Engineer: The target is the scytalone dehydratase-like protein Arp1: MPAKVTPEDALYLSAIAFDWADSFDTKSANGQDWDRLRQILAPILNVDYSFLSGPRDESMTAEDFIAFASGENMLGSSLIDTQHLIGASKYNWISETVVQGAHQVRAAHQKYTDSTKATVEAKGHGHALVYIKYSKTGGEWKLCGIKPTMYWSEYNIAKIWGHGG

The starting nanobody, numbered sequentially along its chain, is: QVQLQESGGGLVQAGGSLRLSCAASERPVSDYTMGWFRQAPGREREFLAQINLDIGFLYYAESVKDRTTISRDNAKNTVYLEMNNLNADDTGIYFCAAGRKGFIRSRSKVDYWGQGTQVTVSS

Predicted starting complex, target first:
């Protein structure tokens, strides 16, 4: 019988999932605060964004993951507003030290034509199940893997995700 | 295996601009994260820029981001590097790179290299 994730651990993992999602959504005067994302990442991640023909790397460093995610033509763009709404989550041990979360995520995106944000250029919304792996090292849970899977999308999500020319 | 051939190097005046091409054969550039590195005499290869597959993710080394553009033409199976405001420190061999990983900032993530093209910036 596989061990159950305790309610206390599930609470901590859910806080990490929130920090992951909100690191894209909340912006400051100087853009997003990627230091919050860095704080929740393990040093090495198993990253699989192949559903969007994105990076697939079993040993991506945290700094490379942040560099990818913060790209100007990605979610680091000042012209894109997002909300990654996390719904229900389910946690399972997949080894003695790694928990996998299956997270319901609706990711809304809106891209503007310029910095006044008066005119919407495109909308794109994803409905997804996001698998996140968490490892506990030195008494702290860290995000150590991520694989989004898409159920469907609305509007023009491809126009949001860097297919511009 | 993808084969990469750079062109467009040569002698360039300081303050000038350069446009390099990387023609790919045997496999489409759209199968890879494509990028450019350079190697100054006596130094290790230095990452300059990359462009990802379908998502168009662009990433530039901080030292060159303000004057460098990477682009790709899938129909011609070619990747380009444009650099402006050249100076003597830009002299070196420029290499096209391809990787199956999504991020090739580190040389260890590069799977295939071109032969390189020499760029020399005169003062």
């Amino acid at each position: 019988m596989p061990a159950k994730v305790t309610p206390e651990d599930a609470l901590y993992l859910s806080a990490i999932a929130f920090d992951w999602a909100d690191s894209f959504d909340t912006k400051s005067a100087n853009g997003q605060d990627w230091d919050r994302l860095r704080q929740i990442l393990a040093p090495i991640l198993n990253v699989d964004y192949s559903f969007l023909s994105g990076p697939r790397d079993e040993s991506m460093t945290a700094e490379d993951f942040i560099a990818f995610a913060s790209g100007e033509n990605m979610l680091g763009s000042s012209l894109i507003d997002t909300q990654h709404l996390i719904g229900a989550s389910k946690y399972n041990w997949i080894s003695e030290t790694v928990v996998q979360g299956a997270h319901q995520v609706r990711a809304a995106h809106q891209k503007y034509t310029d910095s006044t944000k008066a005119t919407v250029e495109a909308k794109g919304h994803g409905h997804a199940l996001v698998y996140i792996k968490y490892s506990k090292t030195g008494g702290e849970w860290k995000l150590c893997g991520i694989k989004p899977t898409m159920y469907w999308s609305e509007y023009n999500i491809a126009k949001i995700w860097g297919h511009g020319g | 295996q993808v084969q990469l051939q750079e062109s467009g190097g040569g002698l360039v005046q300081a303050g000038g601009s350069l446009r390099l091409s990387c023609a790919a054969s045997e496999r489409p550039v759209s199968d890879y994260t494509m990028g450019w590195f350079r190697q100054a005499p006596g130094r290790e290869r230095e990452f300059l820029a990359q462009i990802n597959l379908d998502i168009g993710f662009l990433y530039y080394a901080e030292s060159v981001k303000d004057r460098t553009t990477i682009s790709r033409d899938n129909a011609k199976n070619t990747v380009y590097l444009e650099m402006n405001n050249l100076n003597a420190d830009d002299t070196g061999i420029y290499f096209c790179a391809a990787g199956r990983k999504g991020f090739i900032r580190s040389r260890s993530k590069v799977d295939y290299w071109g032969q390189g093209t020499q760029v020399t910036v005169s003062s």

Where does it sit?

Analyst: Its CDR2 and CDR3 loops meet target loop residues including P55, D57, S59, M60 and N73, and helical residues including D64, A67 and F68. Every structure and binding outcome here is computed, and nothing is measured.

Engineer: Take F57Q in CDR2, where the phenylalanine rests against target F68 and M74.

Analyst: Predicted affinity decreases sharply, and no reliable pose emerges. Polar glutamine probably leaves that hydrophobic patch poorly covered.

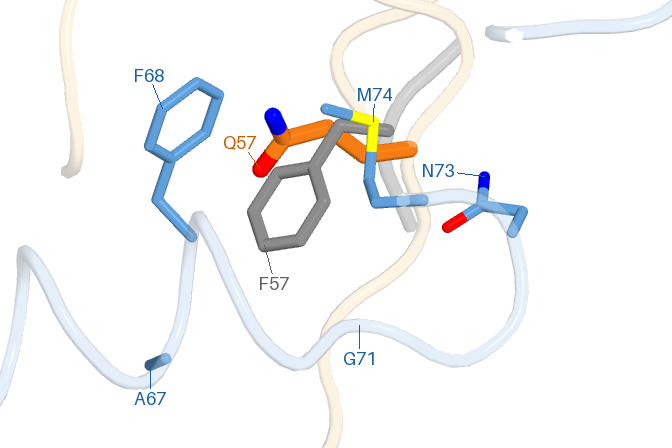
F57Q near target F68 and M74, with the old side chain gray, the new one orange and target residues blue. Throughout, dashed lines are the polar contacts of just the one model drawn; the text goes by what most predictions agree on, which may be fewer bonds.

Engineer: What about S106R in CDR3? The serine has no consistent target contact.

Analyst: Predicted affinity increases, making this the current lead. Arginine forms salt bridges with target E63 and D64, and binder R105 also gains one with E63. The long, positive side chain likely reaches acids that serine cannot.

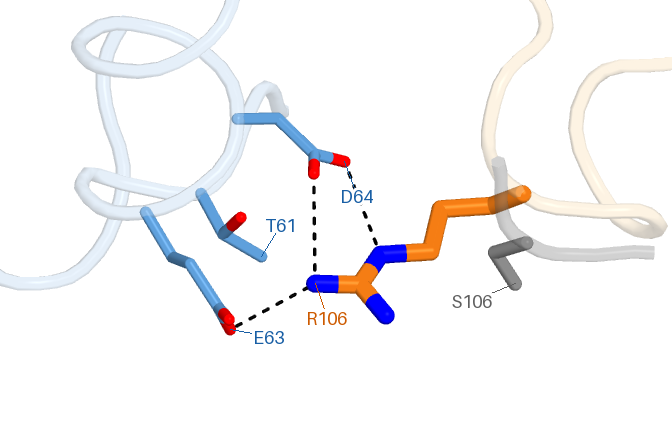
S106R beside target T61, E63 and D64.

Engineer: With R106 kept, how does F57Q fare? The ring still lies on target F68 and M74.

Analyst: Again there is a large decrease in predicted affinity, with no dependable pose. The added salt bridges apparently cannot replace that packing.

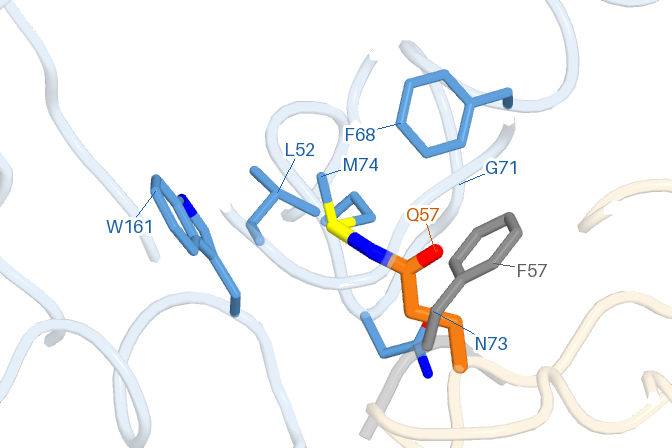
F57Q near target L52, F68 and M74.

Engineer: Consider D54L+I55P+K101E+F103L. In CDR2, D54 hydrogen-bonds to target S53 and I55 touches target L52. In CDR3, K101 shares a backbone hydrogen bond with target R56, while F103 covers target P55, M60, D64, A67 and F68.

Analyst: Predicted affinity decreases steeply, leaving the pose uncertain. Lost aromatic packing or a new acid near target D57 could contribute, but the combination hides the cause.

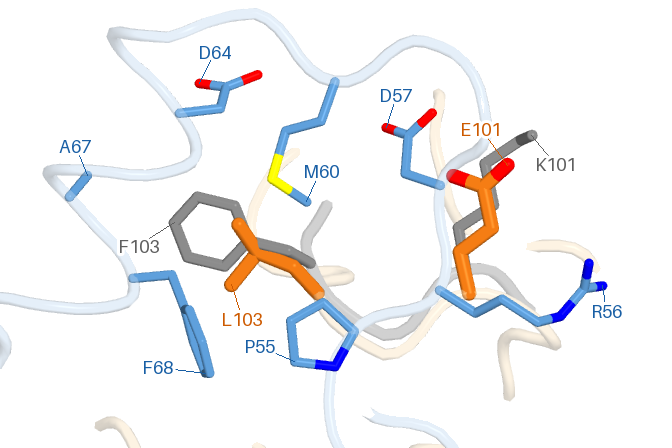
F103L and K101E near target R56, D57, M60 and F68.

Engineer: And R106E, replacing the arginine paired with target E63 and D64?

Analyst: The design loses its defined pose as predicted affinity decreases greatly. Glutamate would plausibly repel both acids.

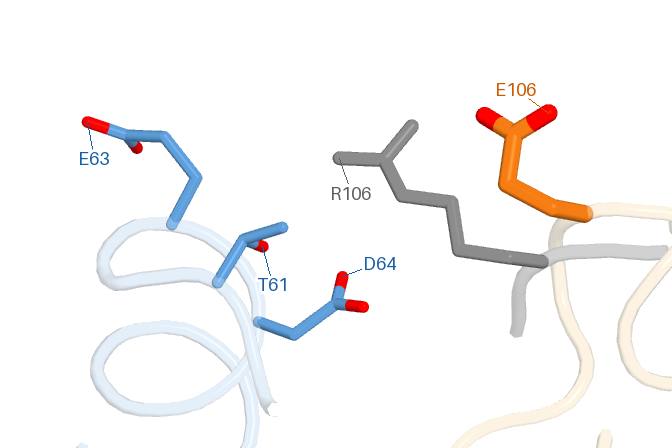
R106E beside target E63 and D64.

Engineer: What does F103L do alone, at the ring spanning target P55, M60, D64, A67 and F68?

Analyst: It brings a steep decrease in predicted affinity and no trustworthy pose. Leucine is hydrophobic too, so the fit probably depends on phenylalanine's broad, flat shape.

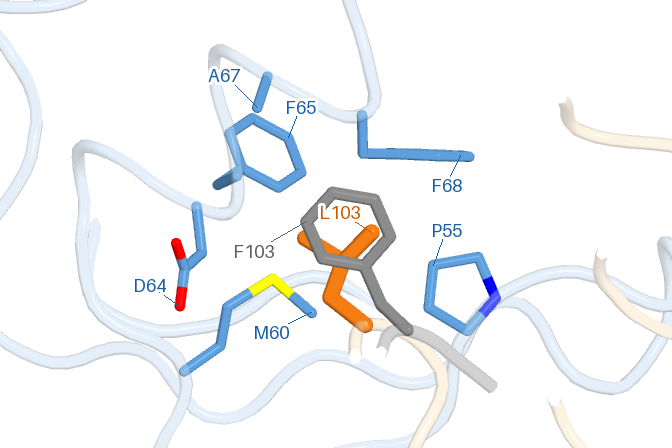
F103L among target M60, A67 and F68.

Engineer: Next is D54F+Y59L+K101I+G102R. D54 bonds to target S53, Y59 in CDR2 leans on target A67, K101 bonds to target R56, and G102 in CDR3 grazes target G54 and P55.

Analyst: Predicted affinity decreases heavily, and the pose is unresolved. Crowding at binder 54 or 102 is possible, though no mutation is isolated.

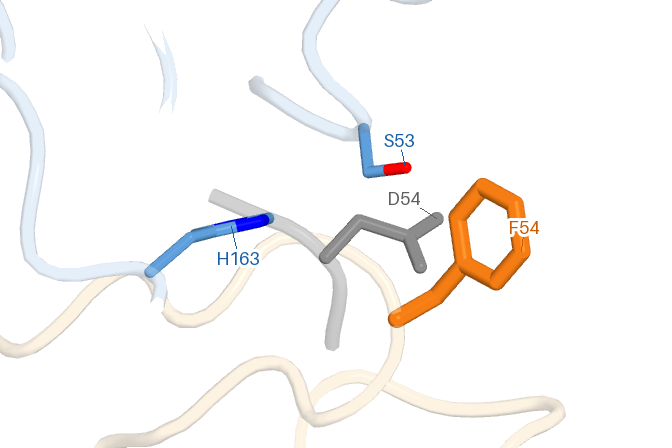
D54F near target S53 and H163, overlaid on the earlier pose.

Engineer: How about Y59R, at the tyrosine lying against target A67?

Analyst: No convincing pose remains, and the decrease in predicted affinity is large. Despite nearby acids, alanine's small nonpolar surface seems to suit a ring better than a charge.

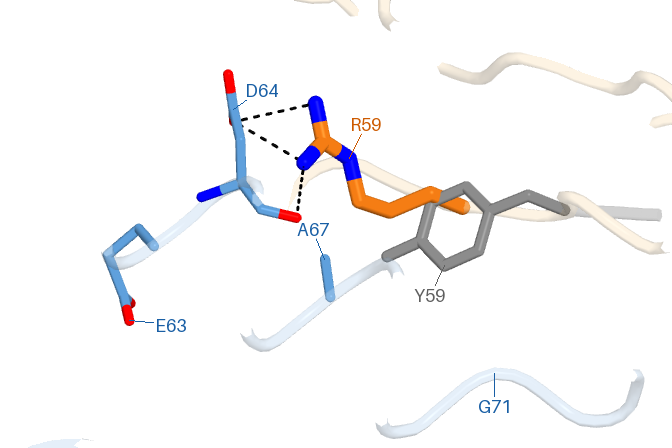
Y59R near target E63, D64 and A67.

Engineer: Take N52Y+G56T+L58I+G102R. In CDR2, N52 hydrogen-bonds to target S53's backbone, G56 has no steady partner, and L58's backbone bonds to target N73. G102 brushes target G54 and P55.

Analyst: Predicted affinity decreases sharply, without a settled pose. Replacing glycines may strain the loops, but the cause stays open.

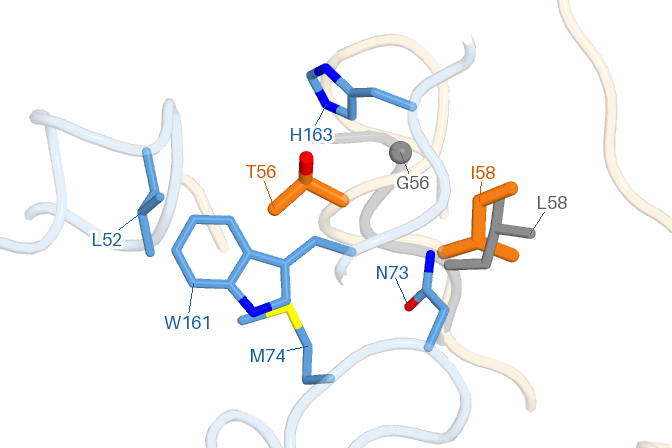
G56T and L58I near target N73 and M74, overlaid on the earlier pose.

Engineer: What of L53S+L58I+G102K+K109F? L53 in CDR2 skims target S53, L58 and G102 have the contacts just described, and K109 in CDR3 forms a salt bridge with target D57.

Analyst: A large decrease in predicted affinity follows, with no credible pose. Phenylalanine cannot keep that salt bridge, which is one possible cause among several.

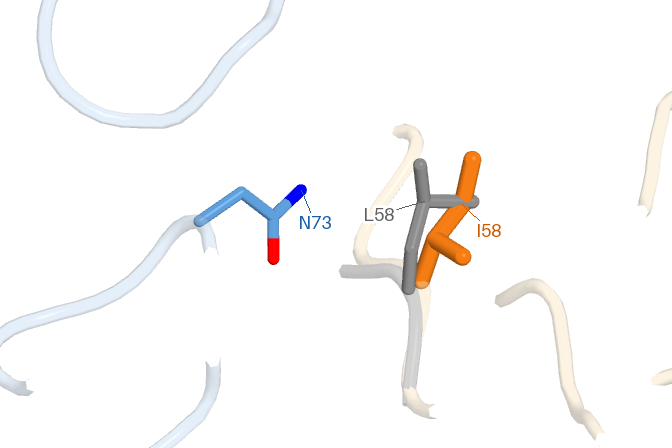
L58I beside target N73, overlaid on the earlier pose.

Engineer: Then I55Y+F57K+Y59V+F103Y. These residues respectively meet target L52, F68 with M74, A67, and the patch around M60.

Analyst: Predicted affinity decreases greatly, and the placement is unreliable. Much of the nonpolar contact changes at once, so this cannot tell us whether tyrosine alone would fit at binder 103.

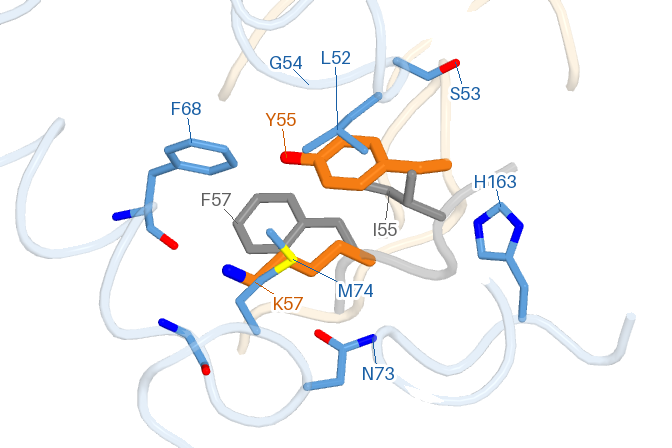
F57K and I55Y near target L52, F68 and M74, overlaid on the earlier pose.

Engineer: And D54L by itself, where aspartate touches and hydrogen-bonds to target S53?

Analyst: Predicted affinity decreases, though less drastically. Leucine still touches S53 but loses the hydrogen bond, and binder R105 and R106 lose their bridges to target E63. The polar contact may help position the nanobody.

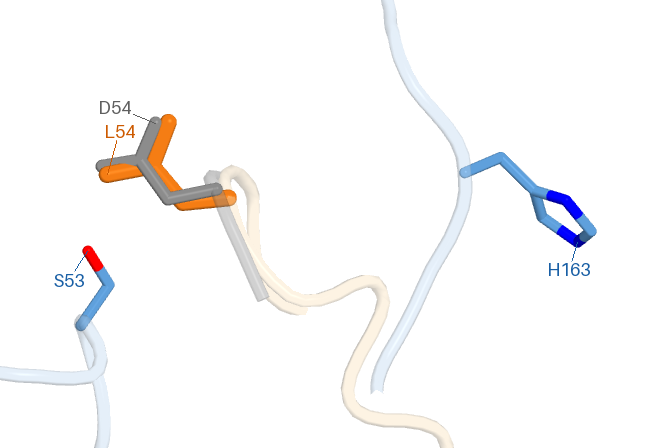
D54L near target S53 and H163.

Engineer: What happens with R106K, at the arginine bridging target E63 and D64?

Analyst: The decrease in predicted affinity is large, and no firm pose survives. Charge alone seems insufficient, and arginine's branched, hydrogen-bonding tip may matter. The contacts don't explain why lysine loses a pose that serine supports.

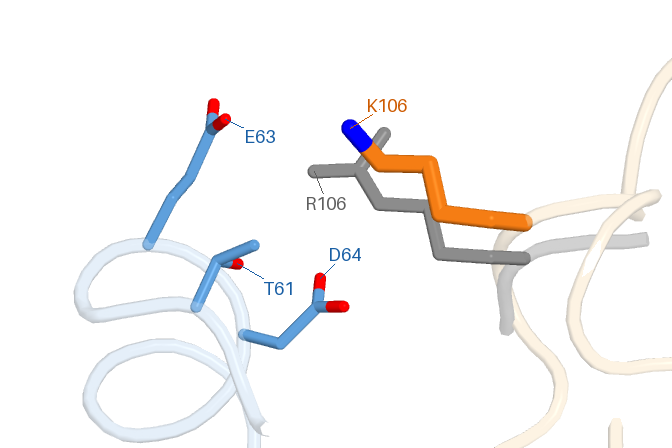
R106K beside target T61, E63 and D64.

Engineer: Consider I55G+G56I+F57Q+G102M. I55 touches target L52, G56 lacks a steady contact, F57 covers target F68 and M74, and G102 grazes target G54 and P55.

Analyst: Predicted affinity increases, and this becomes the current lead. The pose shifts: M102 packs against target P55 and F68, I56 and Q57 brush target N73, and G55 has no stable partner. R106 gains contact with target T61 and a hydrogen bond to target S59's backbone. N52 and K101 lose their hydrogen bonds to the target backbone, and F103 leaves P55.

Methionine may take over covering F68, which would explain why F57Q is tolerated here, but no mutation can be credited individually.

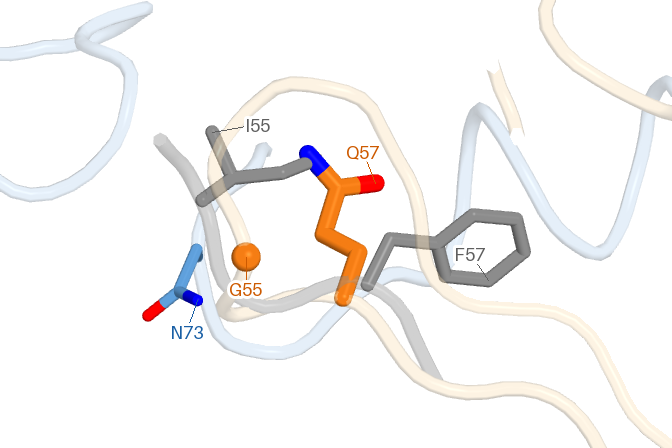
F57Q and I55G near target N73, with the old binder overlaid on the new pose.

Engineer: On that lead, what about L53K? The leucine now has no steady target contact.

Analyst: There is an increase in predicted affinity, so it becomes the current lead. Lysine has no steady partner either, and the contacts don't explain the gain.

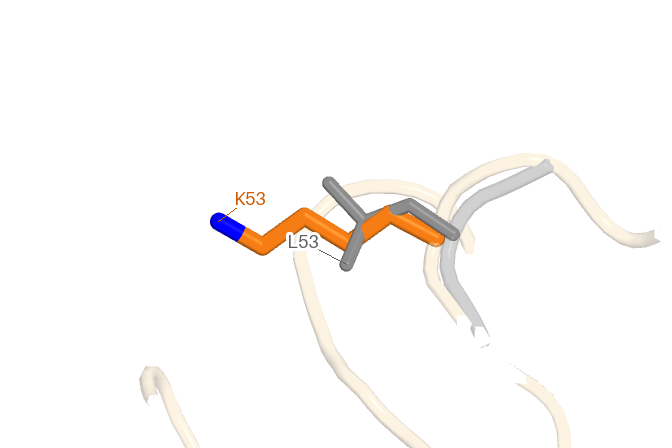
L53K, with no target residue close enough to draw.

Engineer: Which design comes out best overall?

Analyst: L53K+I55G+G56I+F57Q+G102M+S106R. Predicted affinity increases greatly over the start, although the modelled interface is only moderately confident. Its sequence is: QVQLQESGGGLVQAGGSLRLSCAASERPVSDYTMGWFRQAPGREREFLAQINKDGIQLYYAESVKDRTTISRDNAKNTVYLEMNNLNADDTGIYFCAAGRKMFIRRRSKVDYWGQGTQVTVSS

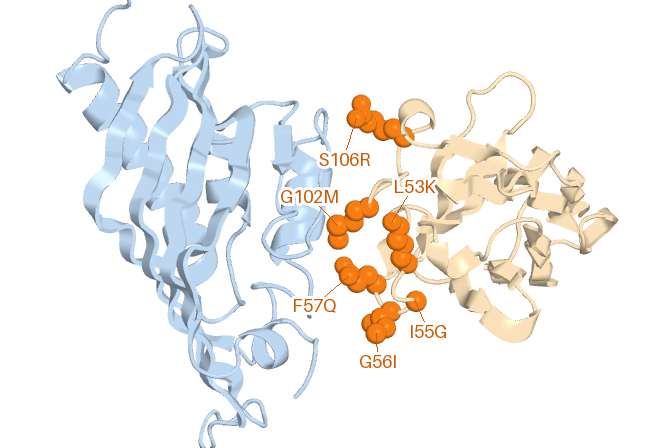
The final complex, with the target pale blue, the binder pale orange and changed side chains as orange spheres.

Engineer: So what does this target want from a binder?

Analyst: The predictions favor a hydrophobic core flanked by positive side chains, mostly from CDR3. Binder F103 supplies a ring over target M60, D64, A67 and F68, supported by flexible, nonpolar M102 on P55 and F68, and aromatic Y59 on A67. Around them, binder R105 pairs with target D64, K109 engages target D57 and S59, and K101 rests on D57. Arginine is favored at binder 106, which finally meets target S59 and T61.

Judging from the earlier pose, avoid leucine at binder 54 or 103, arginine at 59, and glutamate or lysine at 106. Glutamine at 57 is tolerated only in the shifted pose, so avoid removing that ring unless something else covers target F68.